Designing a minibinder for a Campylobacter methyltransferase

The target is a class I SAM-dependent methyltransferase from Campylobacter, possibly one domain of the full protein. Its binding site combines beta strands with neighbouring helices and loops, and the binder is a helical protein of 90 residues.

Target sequence: MDKKERLNHLGADENGDLKWHKASSPSQKFNFADIPHNKITSLNGLNILVPFYTNTSVVNMIIDALSFEHYDSIVELGCGYGQNLFKIFYNGGGVDLKYFGGEFTKSGVEMARKLANIEPNMKAEFFHFNHLKPKFDKKFDFGERVLIFTCHTIEQVREIPDNWFKVVANIAPFVRCIHAEPFGFQIASLGEASQKHKEYFIKNGWNLNFAKTLKKAGENGDIIIEDALLEYSCGTDPFNPTSIAVWRSV

Starting binder: MSREEELLRRIFVNLGLIIMALRAGDMEDAERYFRKAVRAIAELLGISEEEAARIMRELFEKYFNKSGREGLEASREMFERLEEIIRERL

The predicted pose of the binder on its target:
């Protein structure tokens, strides 16, 4: 039985068609946010180097987060068929963790449930979730400590509501959330590529308010922002680079 | 909420905002948030703002110099270390 190698680099094949390739060297994992342009700056008299981040996959980032702290459950908001949750389960999430997926479409929820039923060792639950109107059914027991993530689904809605972070932060006594979303152009200093990214989002009516809403939630004390990595990866689309934001409940 | 709890929340909220502002290259906001955190630390611990600023500068010097996956780990360590420093002195 042939094993399909993990594909982690988007590039043109010999016919000029864009395809996933196996990364063959660090330079071929190159993406928009992986260009080294460290800046020396001054913060209250301290000269510091502000480094930019290197490429890593969302699934690997989640597995790392699961290894650093205990969580009772993991929740993906905007999970589609549950592909990321299944990858996490098979690549280190394990059988003791509870897996939750929120999805907007009925067909997505139904398919995710069917796929999860094939794996009896995965404690999985799928439910309807709308980024425009975030809410959670009280019947779900997320436990005391919850890791939440989004992956390129907030991008699909023009605006999230101001209370998105507060609602999500309150589903358990402790919440940490990792966003893998293409929001870097909203707050990064704009070179040509970032300006093109902004124009592309405006043209398509995609999300323009994630970074502003995140910052406001931090300033209001609804969440504690822990870090942000701007435009760190191209993922599957070299013209839609992914940024990372990490926050926790207060 | 007690004054102590309010100051603790203010300290860690502003720590996160400093980090985000630095990543974005927004030095005006980074300095503003830094001053807010310093004032809150100074009040909470009963120390001078200069001493609180030194604590914060040492924290950034030690931890805020890494990138990628190591950078996310370093950010978490910054929060843990500052929490330790504060708890030891209360």
């Amino acid at each position: 039985m042939d094993k399909k190698e993990r594909l982690n680099h988007l590039g043109a094949d010999e016919n000029g068609d864009l395809k996933w390739h196996k990364a063959s060297s660090p330079s071929q994992k190159f993406n928009f946010a992986d260009i080294p342009h460290n800046k020396i700056t001054s913060l209250n008299g301290l000269n510091i180097l502000v480094p930019f981040y290197t490429n890593t996959s969302v699934v690997n980032m989640i597995i790392d987060a699961l290894s650093f702290e205990h969580y009772d459950s993991i929740v993906e908001l905007g999970c589609g068929y549950g592909q990321n949750l299944f990858k996490i389960f098979y690549n280190g999430g394990g059988v003791d963790l509870k897996y939750f997926g929120g999805e907007f479409t009925k067909s997505g929820v139904e398919m995710a449930r069917k796929l999860a039923n094939i794996e009896p060792n995965m404690k999985a639950e799928f439910f309807h979730f709308n980024h425009l109107k975030p809410k959670f059914d009280k019947k779900f027991d997320f436990g005391e400590r919850v890791l939440i993530f989004t992956c390129h689904t907030i991008e699909q809605v023009r605006e999230i509501p101001d209370n998105w972070f507060k609602v999500v932060a309150n589903i358990a006594p402790f919440v940490r959330c990792i966003h893998a979303e293409p929001f870097g152009f909203q707050i990064a200093s704009l070179g040509e590529a970032s300006q093109k990214h902004k124009e592309y989002f405006i043209k398509n009516g995609w999300n323009l308010n994630f970074a502003k809403t995140l910052k406001k939630a931090g300033e209001n004390g609804d969440i504690i922002i822990e870090d942000a990595l701007l435009e760190y990866s191209c993922g599957t689309d070299p013209f839609n680079p992914t940024s990372i934001a990490v926050w926790r409940s207060v | 909420m007690s004054r102590e709890e309010e100051l603790l929340r203010r300290i860690f909220v502003n720590l996160g905002l400093i980090i985000m502002a630095l990543r974005a290259g927004d030095m005006e906001d980074a300095e503003r948030y830094f001053r807010k955190a310093v004032r809150a630390i100074a009040e909470l611990l009963g120390i001078s703002e200069e001493e609180a600023a030194r604590i914060m500068r040492e924290l950034f010097e030690k931890y805020f110099n890494k990138s990628g996956r190591e950078g996310l780990e370093a950010s978490r360590e910054m929060f843990e270390r500052l929490e330790e420093i504060i708890r030891e002195r209360l």

All structures here are computed, and every verdict on binding is a prediction from a modelled interface, not a measurement. Each round mutates the parent sequence, meaning the best binder so far, and is compared with it.

Round 1 is Glu80→Arg, in binder helix 4, where the glutamate lies near the target's like-charged Glu69. Predicted affinity improves, and the variant becomes the parent sequence. Arg80 makes no steady target contact, so the gain probably comes from removing a repulsion.

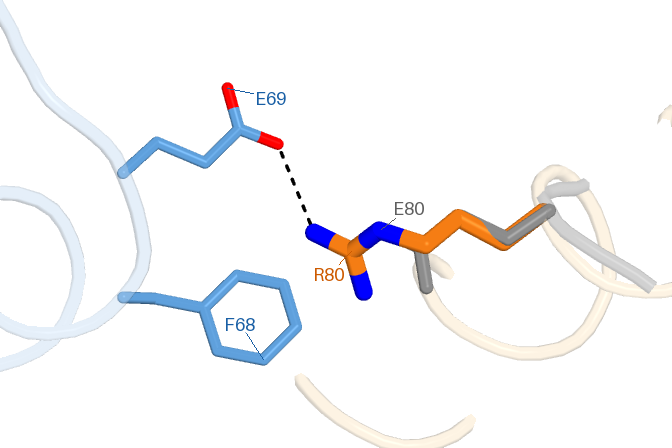
Glu80→Arg beside target Phe68 and Glu69, with the old side chain gray, the new one orange and target residues blue. The close-ups each come from a single predicted structure, whose polar contacts are dashed; only those that persist from model to model count as bonds in the text.

Round 2 is Ser67→Gly/Arg80→Pro. The loop serine rests on target Pro51 and Tyr53, while Arg80 has no steady partner. The affinity prediction goes sharply down, and the binder cannot be placed reliably. Glycine may loosen the loop and proline may disrupt helix 4, but their effects cannot be separated.

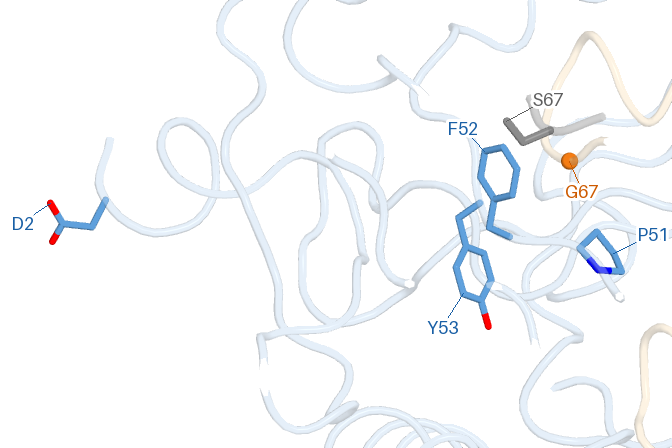
Ser67→Gly near target Pro51, Phe52 and Tyr53.

Round 3 is Phe79→Trp, at a helix 4 ring lying against target Ile224 and Glu226. Once it is made, the modelled interaction is badly undermined. No clear binding arrangement emerges, perhaps because the larger indole does not fit against this strand.

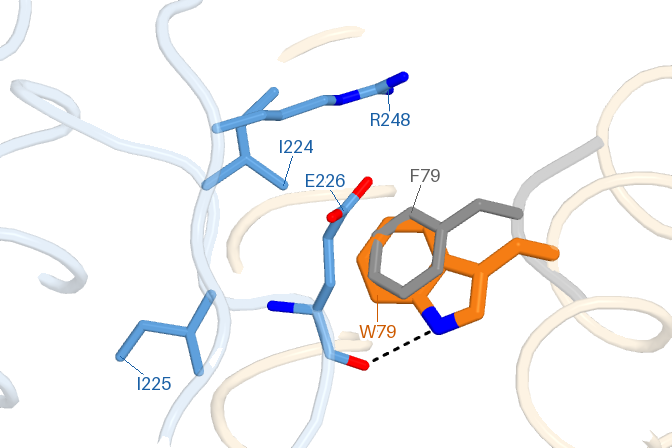
Phe79→Trp with target Ile224, Ile225, Glu226 and Arg248.

Round 4 is Arg76→Leu/Phe79→Met. In helix 4, Arg76 touches target Phe68 and the like-charged Arg176, while Phe79 covers Ile224 and Glu226. Predicted binding suffers greatly, and the binder's position becomes uncertain. Losing the arginine's reach, the flat ring or both could outweigh any relief of repulsion.

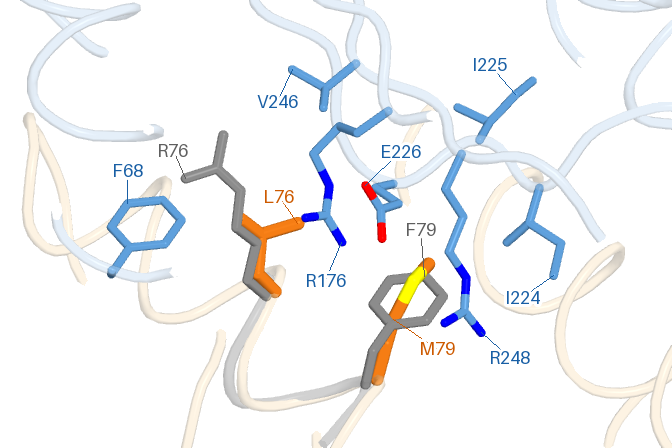
Arg76→Leu/Phe79→Met with target Phe68, Arg176, Ile224 and Glu226.

Round 5 is Arg80→Met, replacing a side chain with no lasting target contact. The modelled hold is neither firmer nor looser, and the parent sequence stays. Met80 also finds no partner, although binder Arg76 gains a salt bridge to target Glu69. That a neutral residue does about as well suggests round 1 helped mainly by removing the acid.

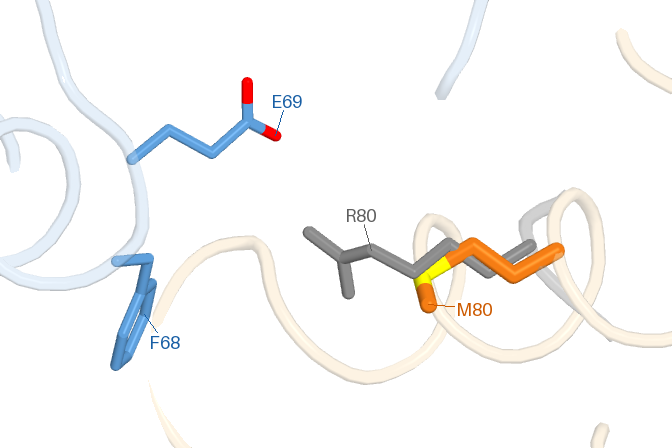
Arg80→Met beside target Phe68 and Glu69.

Round 6 is Leu72→Asp. This helix 4 leucine nestles against target Met61, Asp227, Leu229 and Val246. Introducing aspartate greatly decreases predicted affinity and leaves no dependable pose. Burying a charge in a mostly hydrophobic patch, beside another aspartate, is probably costly.

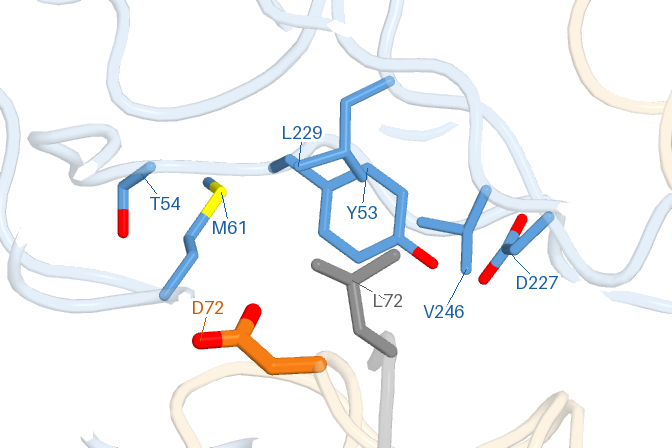
Leu72→Asp laid onto the earlier pose, with target Met61, Asp227, Leu229 and Val246.

Round 7 is Arg23→Gln. From helix 1, the arginine forms a salt bridge with target Asp227 and a hydrogen bond to the backbone of Ala228. Predicted affinity is compromised, and the docking is uncertain. Glutamine can donate hydrogen bonds, but presumably lacks the charge and length needed here.

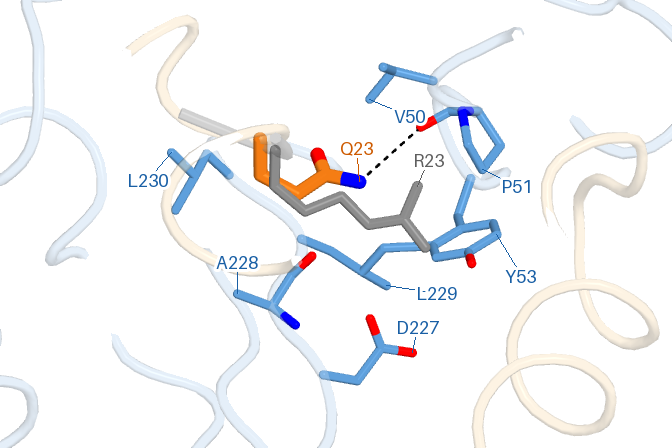
Arg23→Gln with target Asp227, Ala228 and Leu229.

Round 8 is Leu72→Met, again at the leucine facing target Met61, Asp227, Leu229 and Val246. The affinity prediction goes down. Met72 keeps only the contact with Met61, suggesting that leucine's branched shape matters as well as its hydrophobicity.

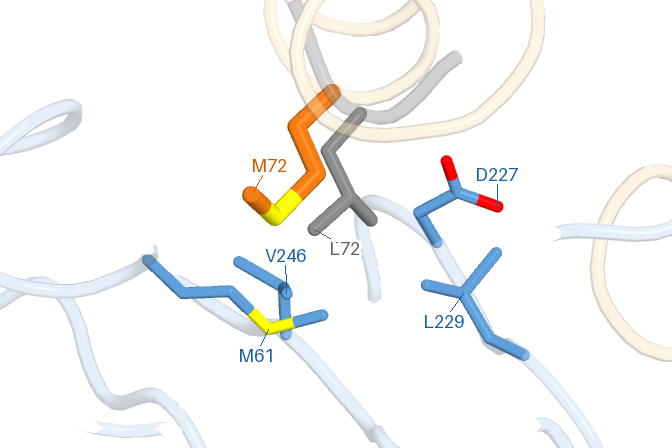
Leu72→Met with target Met61, Asp227, Leu229 and Val246.

Round 9 is Leu17→Ala, where binder helix 1 meets target Gly218 and Glu219. With this mutation, the modelled interaction is much weakened and has no settled geometry. Glycine leaves the target helix exposed, and alanine is probably too short to cover it.

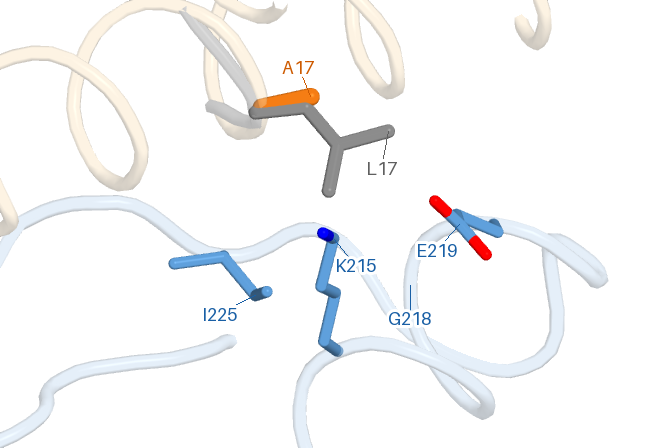
Leu17→Ala laid onto the earlier pose, with target Lys215, Gly218 and Glu219.

Round 10 is Met27→Val, at a helix 2 residue leaning on target Thr41 and Leu43. Predicted binding improves greatly, and the mutation is carried forward. Val27 only grazes target Thr41 and Ser42. Binder Ile18 gains contact with target Leu43, and binder Met20 with target Ile187, while some other contacts lapse, including binder Leu17 with target Gly218. A shorter side chain may let the binder settle better, though the contacts do not explain so large a gain.

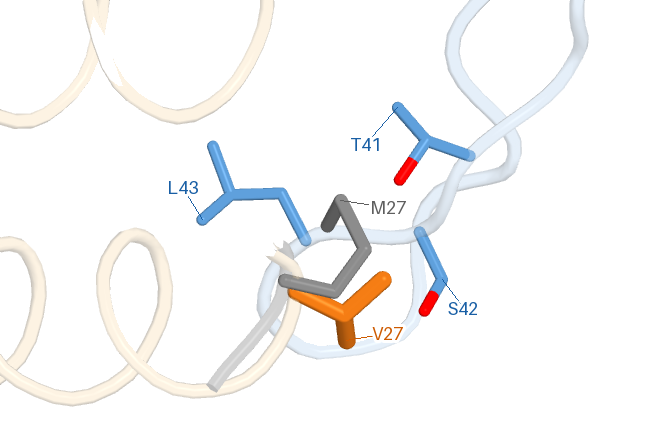
Met27→Val beside target Thr41, Ser42 and Leu43.

Round 11 is Arg9→Trp/Ile18→Phe, both in helix 1. Arg9 touches target Val250, and Ile18 touches target Leu43. Against the parent sequence, the modelled hold is far looser, with no trustworthy placement. Either bulky ring could crowd the interface or the binder's own fold.

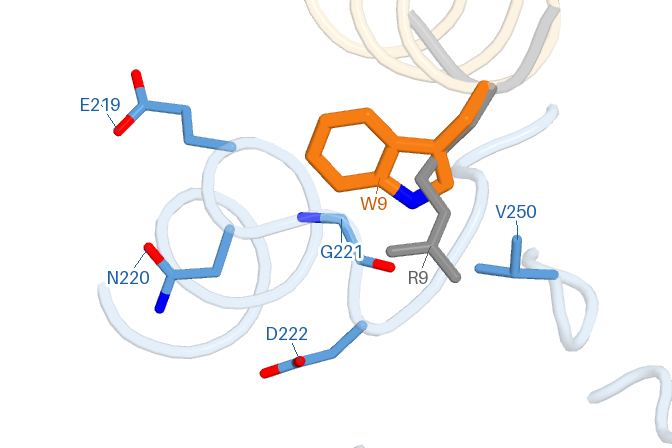
Arg9→Trp laid onto the earlier pose, with target Gly221, Asp222 and Val250.

Round 12 is Arg23→Tyr/Arg76→Gly. Arg23 pairs with target Asp227 and the Ala228 backbone, and Arg76 now pairs with target Glu69. Introducing these mutations sharply lowers predicted affinity, and the pose is unresolved. Both salt bridges become impossible, and glycine may weaken helix 4, so neither mutation can be blamed alone.

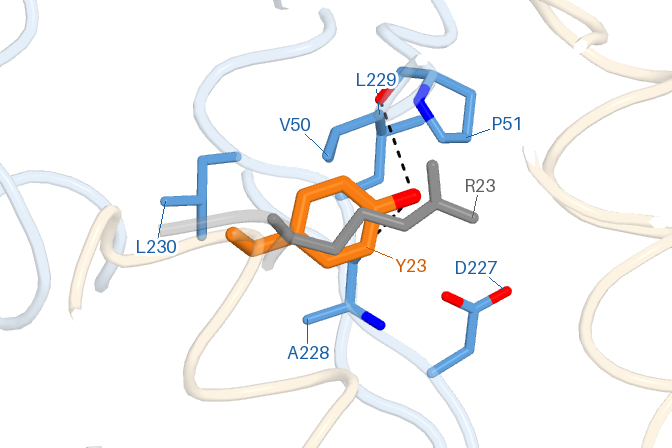
Arg23→Tyr with target Asp227, Ala228 and Leu230.

Round 13 is Arg69→Tyr/Glu73→Lys, in helix 4. Binder Arg69 forms a salt bridge with target Asp64, and Glu73 lies against target Phe68. Predicted affinity improves, giving a new parent sequence with a shifted pose. Tyr69 packs against target Met61 and Asp64 and hydrogen-bonds to the latter, while Lys73 just brushes Asp64. Binder Ile18 and Leu22 leave target Leu43, while binder Leu17 regains target Gly218 and binder Leu72 reaches target Ala228. Tyrosine plausibly suits this mixed oily and acidic surface, and lysine the nearby negative charge, but neither is tested alone.

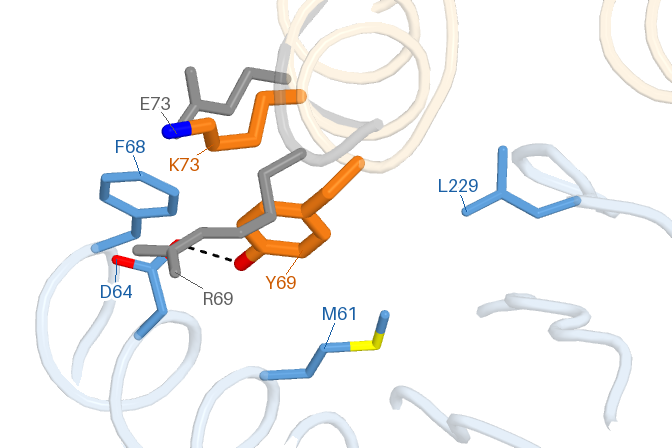
Arg69→Tyr/Glu73→Lys with target Met61, Asp64 and Phe68, the old binder laid onto the new pose.

Round 14 is Ser67→Asn, at a loop residue that no longer touches the target steadily. The affinity prediction drops steeply. Asn67 reaches target Pro51, but the pose shifts: binder Ile18 returns to target Leu43, and binder Leu72 loses target Ala228. The altered loop may draw the binder into a less favorable seat.

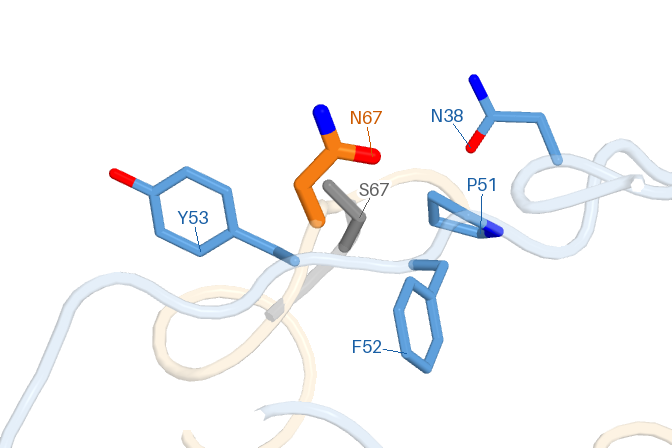
Ser67→Asn near target Pro51, Phe52 and Tyr53, the old binder laid onto the new pose.

Round 15 is Phe60→Thr, in helix 3, where the ring now has no steady target partner. Once it is made, the modelled interaction is severely undermined. Thr60 has no partner either, so contacts offer no explanation. The phenylalanine may support the binder's own fold.

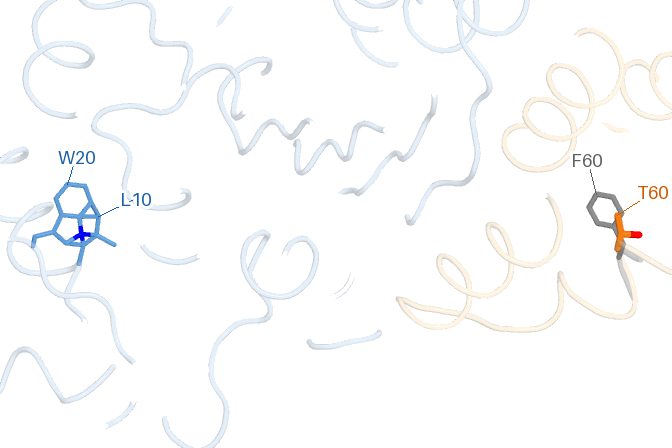
Phe60→Thr with target Leu10 and Trp20.

Round 16 is Phe64→Asn/Asn65→Lys, at loop residues lacking stable target contacts. Predicted binding suffers heavily. In a shifted pose, Asn64 meets target Ile48 and Leu49, and Lys65 skims Leu49. Polar side chains may suit that hydrophobic patch poorly, or the loop may have lost its shape.

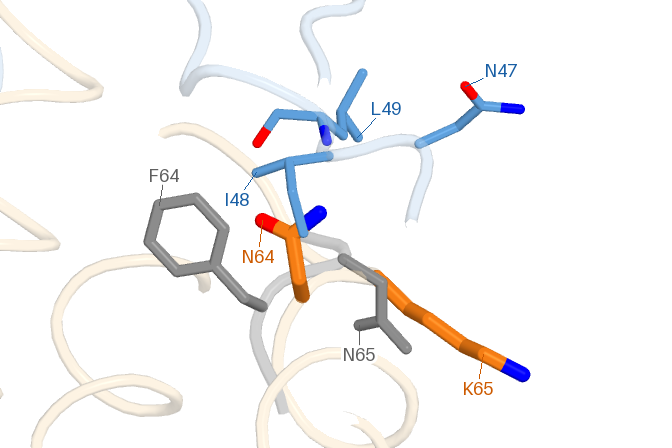
Phe64→Asn/Asn65→Lys near target Ile48 and Leu49, the old binder laid onto the new pose.

Round 17 is Gly25→Leu, in the loop after helix 1, with no regular target contact. The modelled hold is much looser than that of the parent sequence. Leu25 gains no partner, the pose moves, and binder Leu72 loses target Ala228. The turn may need a backbone shape that glycine adopts more easily.

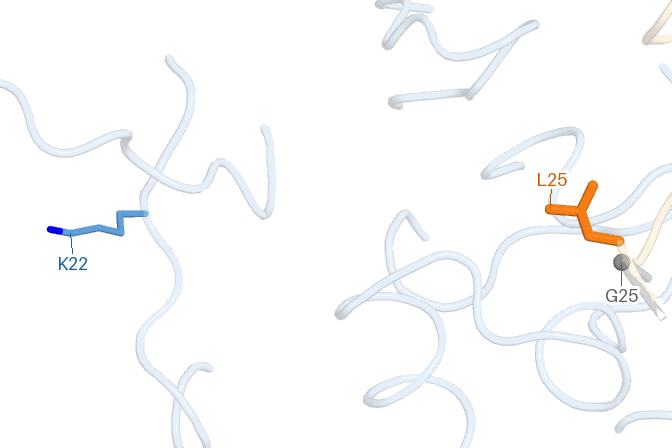
Gly25→Leu near target Lys22.

The best design comes from round 13 and carries Met27→Val/Arg69→Tyr/Glu73→Lys/Glu80→Arg. Its modelled interface is confident, and it is predicted to bind far better than the starting binder.

Final binder: MSREEELLRRIFVNLGLIIMALRAGDVEDAERYFRKAVRAIAELLGISEEEAARIMRELFEKYFNKSGYEGLKASREMFRRLEEIIRERL

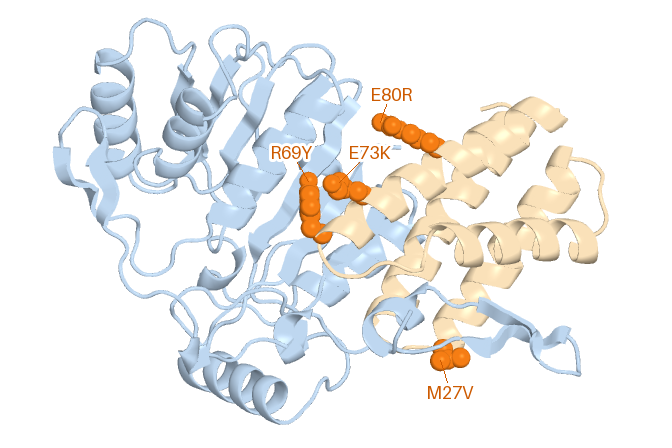
The final complex, with the target pale blue, the binder pale orange and side chains that differ from the start as orange spheres.

The predictions favor a binder whose helices 1 and 4 cover the target from Gly218 to Leu229. They prefer branched leucine at binder position 72, against target Leu229 and its neighbours, and phenylalanine at 79, over target Ile224 and Glu226. Leucine at 17 covers target Gly218 and Glu219, and arginine at 23 engages target Asp227 and the Ala228 backbone. Untested contacts in the final model include binder Asp29 with target Lys215, binder Tyr33 with target Glu219, and binder Glu83 with target Arg248.

Around this core, the predictions favor valine over methionine at binder position 27, and Tyr69 together with Lys73 near target Met61 and Asp64. Binder position 80 does better without an acid, and in the final model its arginine pairs with target Glu69. Avoid burying charge at 72, enlarging the ring at 79, shortening the side chain at 17 or neutralizing 23. The predictions also favor keeping binder Gly25, Phe60, Ser67 and the Phe64 and Asn65 pair, which seem to matter even without steady target contacts.